The target was a protein of the sensors of blue-light using FAD (BLUF) family, from Paracoccus.

Target sequence: MQLTRLVYASHHGGTSEEALRDIFDRSCSNNEKDGITGLLIAGEEDFLQLLEGGRTEVAECMMRIMKDDRHQRIRILLAGETGSRLFSEWSMRCMTTAQIRRKSRIATG

Starting nanobody, numbered sequentially along the chain: DVQLVESGGGLVQPGGSLRLSCAASESNLYLYNMAWYRQGPGEQRELVAVIFTNDFIAYADSVKGRFTISRDNAKNMVYLLMSNLRPEDTAVYYCNRRGSGPWGQGTQVTVSS

The predicted pose of the binder on its target:
């Protein structure tokens, strides 16, 4: 089975925690329905997302992202075909860099 | 700021074909995602096709299989090849980088029997 793997970055300009949760919830819901797995990381002003799924479903996802004003300056970092998923256990994992930093400080402290 | 000029529109019968062209005023078009939009009479502008910087391509369901987006980075051009045209494809077609202004004049495509 041939899958598409796509990684992009975009700019959100400092979206509130409430807006981020809404984006996370919609992303997880839409991607689960479409069989897309991956990772969405929200930094202070930017998104980084990895999408794995069927070519059609990933393309439809990118059309939605292109229409969303909270995704500015979209940059494709990687796009290609793969035979297996990196994130087969997850529908879409969504995290903030603050969550990652907090866990890292505790582990090293 | 990049100025984009659309051309290639016209009057065509149902089932016909047209190729739209989008010329940029600057030579760095390859650095941007490029998209075609259209706006029919009394309708909102809608995204039709996009070609991303790494040449990943996506289409709206209404044109999938009939329209082909492409670009020529050496000529700084983006194209939309439209085939098997239908009356509902009648619209002013625009190219744009982000779906926000400023918009060019567009190019009119009219499909009538």
């Amino acid at each position: 089975m041939q899958l598409t793997r796509l990684v992009y970055a975009s700019h959100h300009g400092g979206t509130s925690e409430e807006a981020l949760r809404d984006i996370f919830d919609r992303s997880c819901s839409n991607n689960e329905k479409d069989g897309i797995t991956g990772l969405l990381i929200a930094g202070e002003e930017d998104f980084l997302q990895l999408l794995e799924g069927g070519r059609t479903e990933v393309a439809e996802c990118m059309m939605r992202i292109m229409k969303d004003d909270r995704h500015q300056r979209i940059r494709i970092l990687l796009a290609g075909e793969t035979g297996s998923r990196l994130f087969s256990e997850w529908s879409m994992r969504c995290m903030t860099t603050a969550q990652i930093r907090r866990k890292s400080r505790i582990a090293t402290g | 700021d990049v100025q984009l000029v659309e051309s290639g529109g016209g009057l065509v019968q149902p089932g016909g074909s047209l190729r739209l062209s989008c010329a940029a005023s600057e030579s760095n078009l390859y650095l941007y995602n490029m998209a075609w939009y259209r706006q029919g009479p009394g309708e909102q502008r809608e995204l039709v096709a996009v070609i991303f910087t790494n040449d990943f391509i996506a289409y709206a369901d209404s044109v999938k299989g009939r329209f082909t987006i492409s670009r020529d980075n050496a000529k700084n051009m983006v194209y939309l090849l439209m085939s098997n045209l239908r009356p509902e494809d009648t619209a002013v077609y625009y190219c744009n980088r982000r779906g926000s202004g400023p918009w060019g004049q567009g190019t009119q495509v009219t499909v009538s029997s």

All structures and binding effects described here were computed, not measured.

Trial 1 combined F56K and R98K. F56, in the binder's CDR2, had packed against target L6, R55, V58, A59 and M62, while R98, in CDR3, had only grazed target M66, Q72 and R73. In this variant, the predicted interaction with the target was greatly weakened. No reliable pose emerged, so new contacts could not be assigned. Trading a ring for a charge on a largely nonpolar patch was a plausible cause, though the edits were not separated.

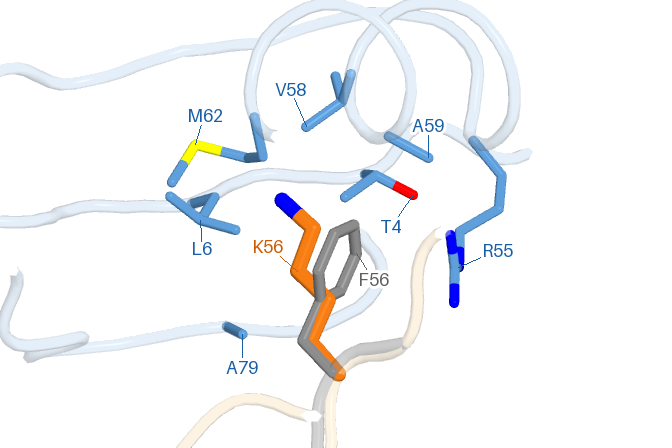
F56K laid onto the starting pose near target L6, R55 and M62, with the old side chain gray, the new one orange and target residues blue. Dashes in these pictures mark polar contacts in a single prediction; the text counts only contacts that most of the models share.

Trial 2 made F56Y and I57F in the starting design. Next to the F56 ring, binder I57 had formed a backbone hydrogen bond to target R55. Owing to these edits, the modelled complex weakened sharply, and its geometry became uncertain. Tyrosine kept the ring, but its hydroxyl may have lacked room or a partner; the bulkier residue at 57 could also have been responsible.

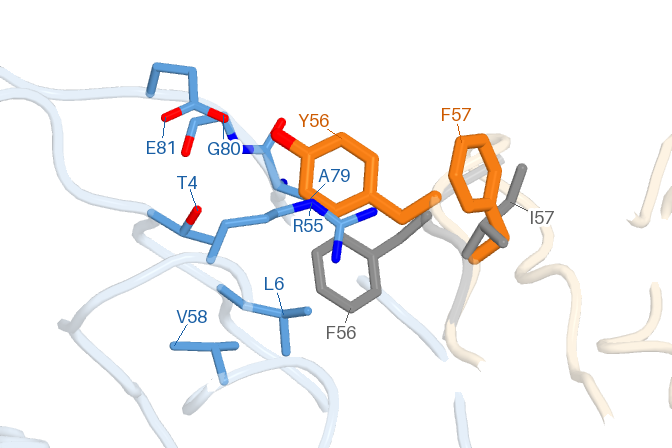
F56Y and I57F laid onto the starting pose near target L6, R55 and V58.

Trial 3 paired F56W with R98N, again replacing the well-packed ring and the loosely placed arginine. Predicted binding after these edits was much reduced, with no dependable placement on the target. Tryptophan may have been too large for the space phenylalanine filled, although the shorter side chain at 98 could have contributed.

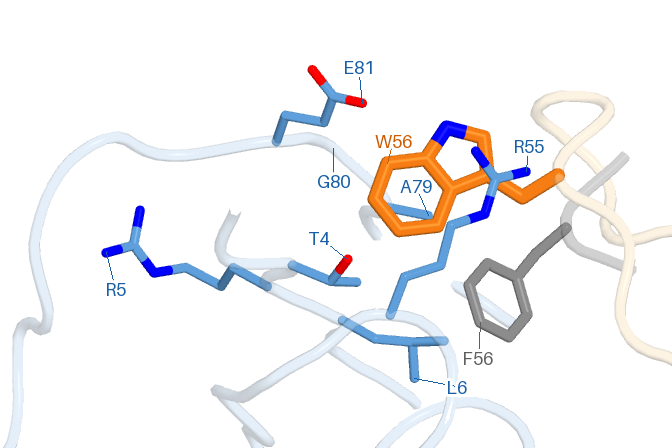
F56W shown with target L6, R55 and A79.

Trial 4 introduced L31Q, Y59K and R98K. Binder L31, in CDR1, had made no persistent contact, Y59 had brushed target M63, and R98 had lain lightly against target M66, Q72 and R73. The variant showed improved predicted binding and became the incumbent. Q31 and K59 contacted the target no more than their predecessors had. K98, however, hydrogen-bonded to the backbone of target M66, D68 and H71 and packed against M66, Q72 and I74. Backbone carbonyls at the end of a helix suit lysine's compact positive tip, making R98K the likeliest contributor, though it was not isolated. Its presence here also pointed to F56K as the problem in trial 1.

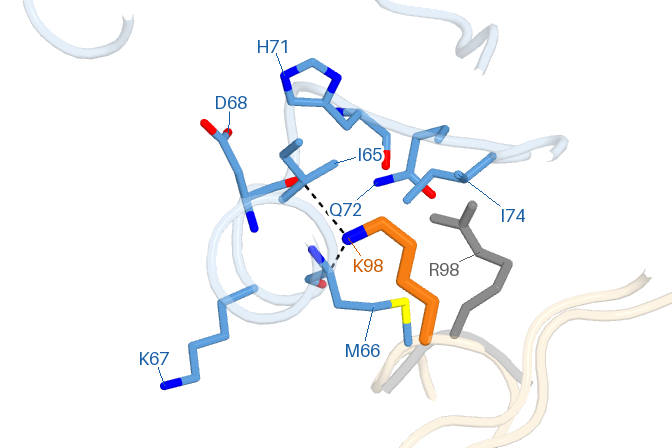
R98K shown with target M66, D68, H71 and Q72.

Trial 5 made F52Y and N54L in the incumbent's CDR2. F52 had rested on target M62, M66, I74 and I76, and N54 on I76. In this variant, the computed interaction was severely weakened, and no convincing pose was found. Those target residues form a hydrophobic surface between helix and strand, where a hydroxyl might be costly to bury. The role of N54L remained unresolved.

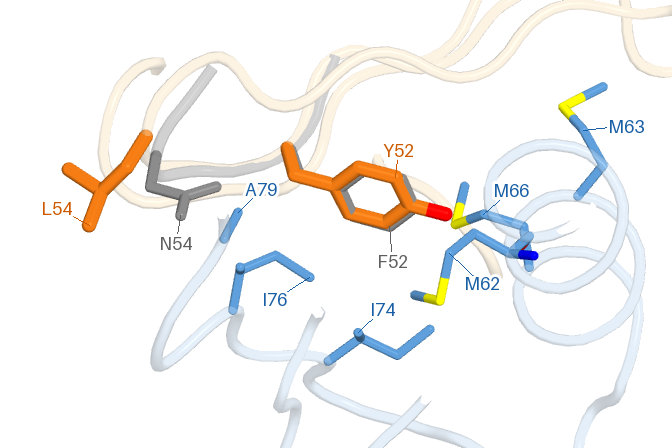
F52Y and N54L laid onto the incumbent's pose near target M62, M66, I74 and I76.

Trial 6 combined F56D and K59R. Binder F56 had covered target L6, R55, A59 and M62, whereas K59 had only skimmed target M63. With these edits, the complex was predicted to weaken greatly and had no settled arrangement. Losing the ring seemed a likelier cause than exchanging two positive residues at the periphery.

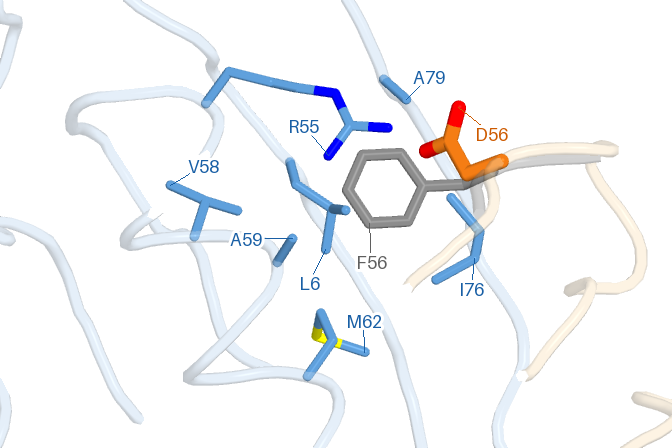
F56D laid onto the incumbent's pose near target L6, R55, A59 and M62.

Trial 7 made F56D alone, replacing the same ring on the same patch. Modelled binding after this edit was far lower, again without a reliable pose, so K59R was not needed to explain the previous loss. Aspartate might have been expected to pair with target R55, but any such attraction apparently could not replace the nonpolar packing.

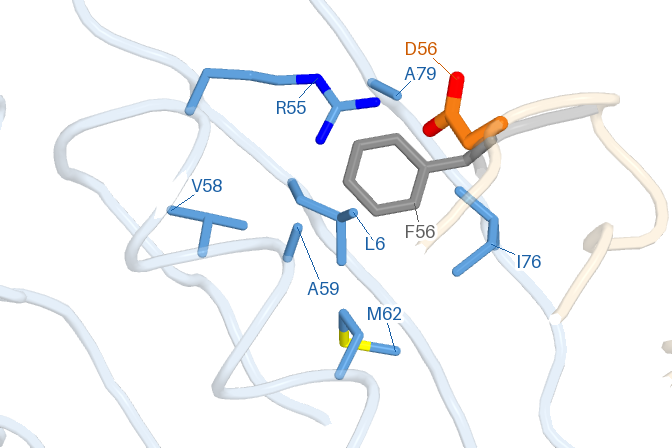
F56D on its own, laid onto the incumbent's pose near target L6, R55 and M62.

Trial 8 made N33E and M34I in CDR1. N33 had hydrogen-bonded to the backbone of target I74, and M34 had made no lasting contact. The variant showed better predicted binding and replaced the incumbent. E33 lost the hydrogen bond and only lightly touched target M66, R73 and I74, while I34 stayed out of contact. The contacts did not explain the gain. Attraction to target R73 or firmer support of the loop by I34 was possible, but neither was established.

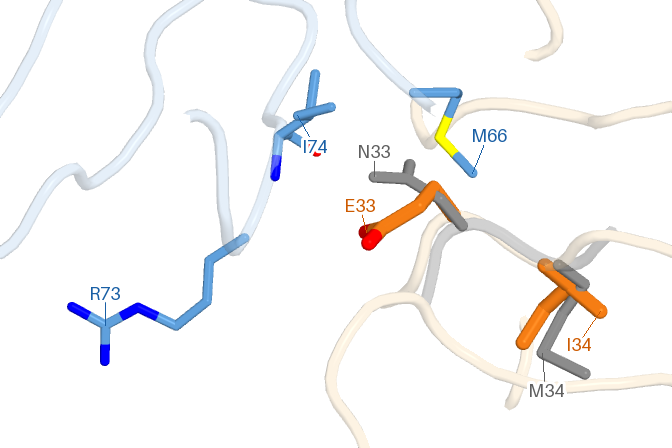
N33E and M34I shown with target M66, R73 and I74.

Trial 9 introduced V50I, F52R and G99K. Binder V50 had packed against target M66, F52 against M62, M66, I74 and I76, and G99 had just reached Q72. In this variant, the predicted interaction was greatly weakened, leaving no trustworthy pose. Arginine at 52 would have put a charge on the hydrophobic surface, a likely penalty, although added bulk at 50 or 99 may also have interfered.

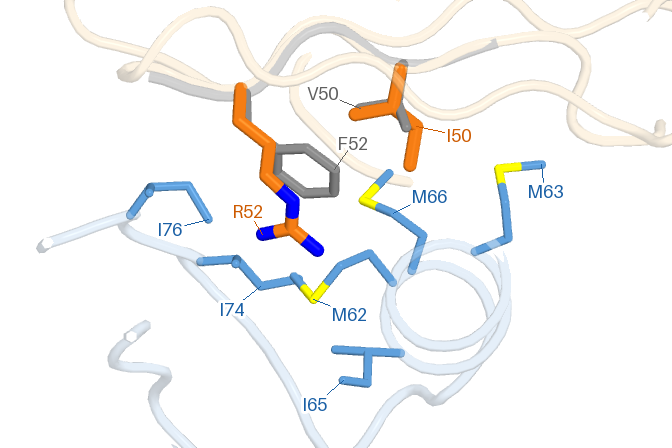
F52R and V50I laid onto the incumbent's pose near target M62, M66, I74 and I76.

Trial 10 combined F52L, F56P and I57P. The two phenylalanines had covered adjoining patches that shared target M62, and I57 had made the backbone bond to target R55. Owing to these edits, the computed complex weakened drastically and could not be placed with confidence. Leucine and proline are nonpolar but offer less surface than the rings, and consecutive prolines may have distorted CDR2. The individual effects could not be distinguished.

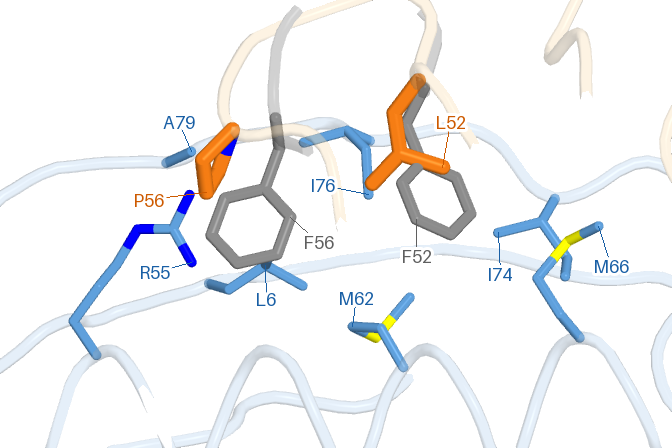
F56P and F52L laid onto the incumbent's pose near target L6, R55, M62 and I76.

Trial 11 made F52Y alone, adding a hydroxyl to the ring that had lain on target M62, M66, I74 and I76. Binding after this edit was predicted to fall steeply, and no clear pose remained. One added oxygen was therefore enough, suggesting a snug, nonpolar site with little room for extra size or polarity.

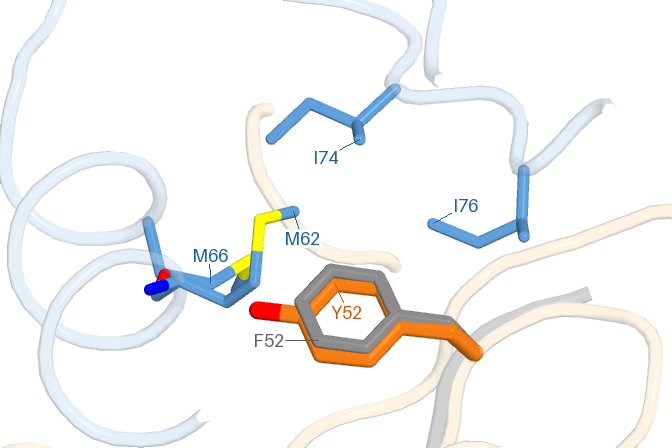
F52Y laid onto the incumbent's pose among target M62, M66, I74 and I76.

Trial 12 introduced E33F, F52W and F56W. Binder E33 had grazed target M66, R73 and I74, while F52 and F56 had packed on either side of target M62. The variant showed greatly reduced predicted binding and no credible pose. Three larger side chains may have crowded the interface. As with the tyrosine variants, keeping aromatic rings was not sufficient.

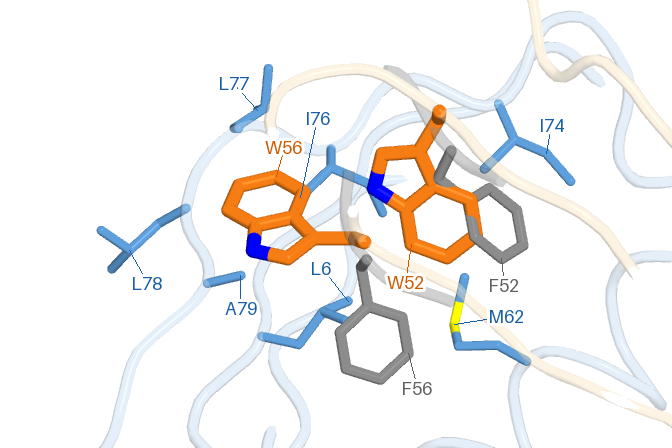
F56W and F52W laid onto the incumbent's pose near target L6, M62, I74 and I76.

Trial 13 made E33T, V50I and A58E. E33 had touched the target only lightly, V50 had met target M66, and binder A58 had sat against target A59 and M63. In this variant, the modelled interaction was much weaker and the pose uncertain. Glutamate at 58 would have pushed a long, charged side chain against the helix near target E60, a plausible source of crowding and repulsion. V50I had now appeared in two large losses, but never alone.

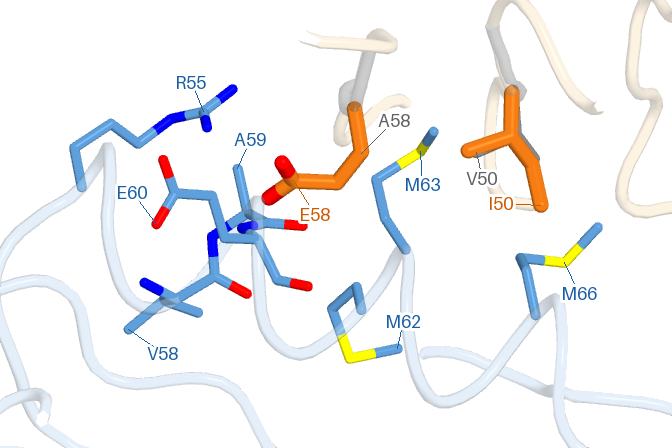
A58E and V50I laid onto the incumbent's pose near target A59, E60, M63 and M66.

Trial 14 paired T53S with the reversion K98R. In the incumbent, T53 had hydrogen-bonded to the backbone of target I76. K98 had bonded to the backbone of target I65, M66, D68 and H71 and packed against M66 and Q72. With these edits, the predicted complex weakened markedly and lost its defined pose. Arginine's broad tip may have fitted the carbonyl cluster less well. Yet the starting design had adopted a pose with R98, so T53S or the intervening edits probably mattered too.

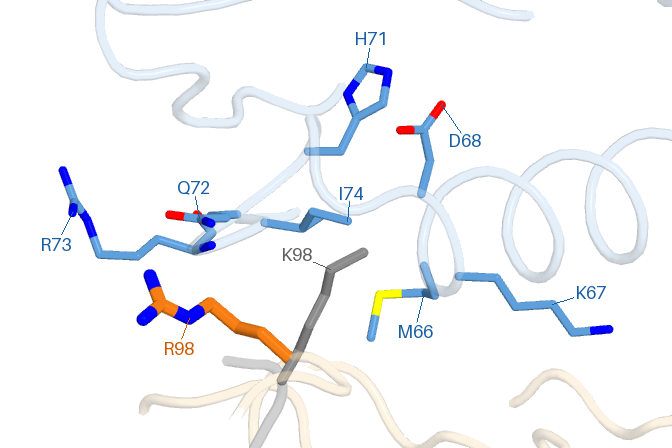
K98R shown with target M66, D68, H71 and Q72.

Trial 15 made T53N alone, at the CDR2 position that had bonded to the backbone of target I76. Predicted binding after this edit was improved, and the variant became the incumbent. N53 kept that hydrogen bond and added packing against target R75 and I76, while binder F56 gained contact with I76. The longer amide side chain probably lay more fully along the target strand while still satisfying its backbone.

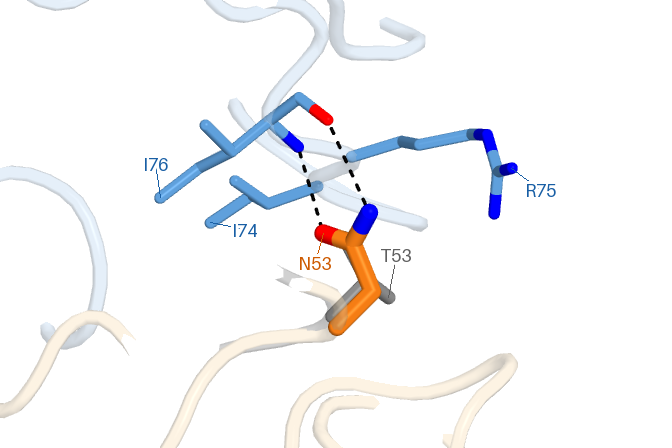
T53N shown with target I74, R75 and I76.

Trial 16 combined N28D and I57P. Binder N28, in CDR1, had made no consistent contact, and I57 had held the backbone bond to target R55. The variant showed reduced predicted binding and was not kept. D28 remained out of contact, P57 only brushed target A59, and the hydrogen bond disappeared. Binder F56 also lost its packing on target R55 and M62. Proline lacks a backbone NH and restricts the chain, so it probably shifted the neighbouring ring, though an effect of N28D was not excluded.

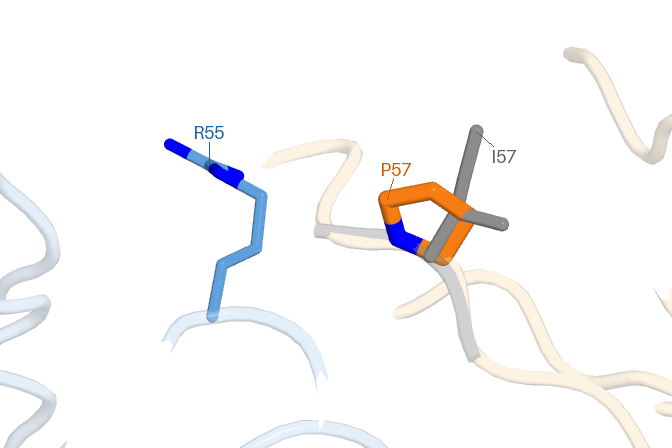
I57P shown with target R55.

The best design came from trial 15 and carried L31Q, N33E, M34I, T53N, Y59K and R98K. Its predicted binding was far better than that of the start, with moderate confidence in the modelled interface.

Final sequence: DVQLVESGGGLVQPGGSLRLSCAASESNLYQYEIAWYRQGPGEQRELVAVIFNNDFIAKADSVKGRFTISRDNAKNMVYLLMSNLRPEDTAVYYCNRKGSGPWGQGTQVTVSS

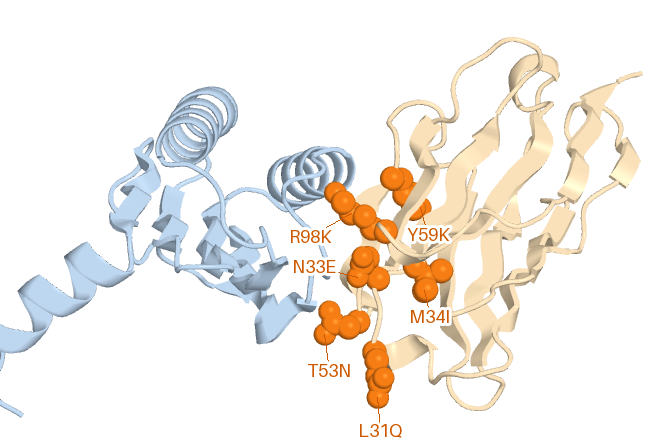
The final complex, with the target pale blue, the binder pale orange and side chains differing from the start as orange spheres.

Overall, the predictions favored phenylalanine at two binder positions: F52 on target M62, M66, I74 and I76, and F56 on target L6, R55, A59, M62 and I76. Every variant replacing either ring fared far worse, although only F52Y and F56D were tested singly. Around them, the best model placed nonpolar L47, V50 and small A58 against the target helix, with E33 on target M66 and N54 on target I76.

The favored polar contacts were mostly to target backbone, from asparagine at 53 to I76 and from lysine at 98 to M66 and D68. The binder's own backbone at 57 bonded to target R55. Framework K64 formed a salt bridge with target E60, which also lay near the like-charged binder D61; neither binder position was edited. The predictions argued against charge, hydroxyls or size changes at 52 and 56 and, less directly, against proline at 57 and a long acidic side chain at 58.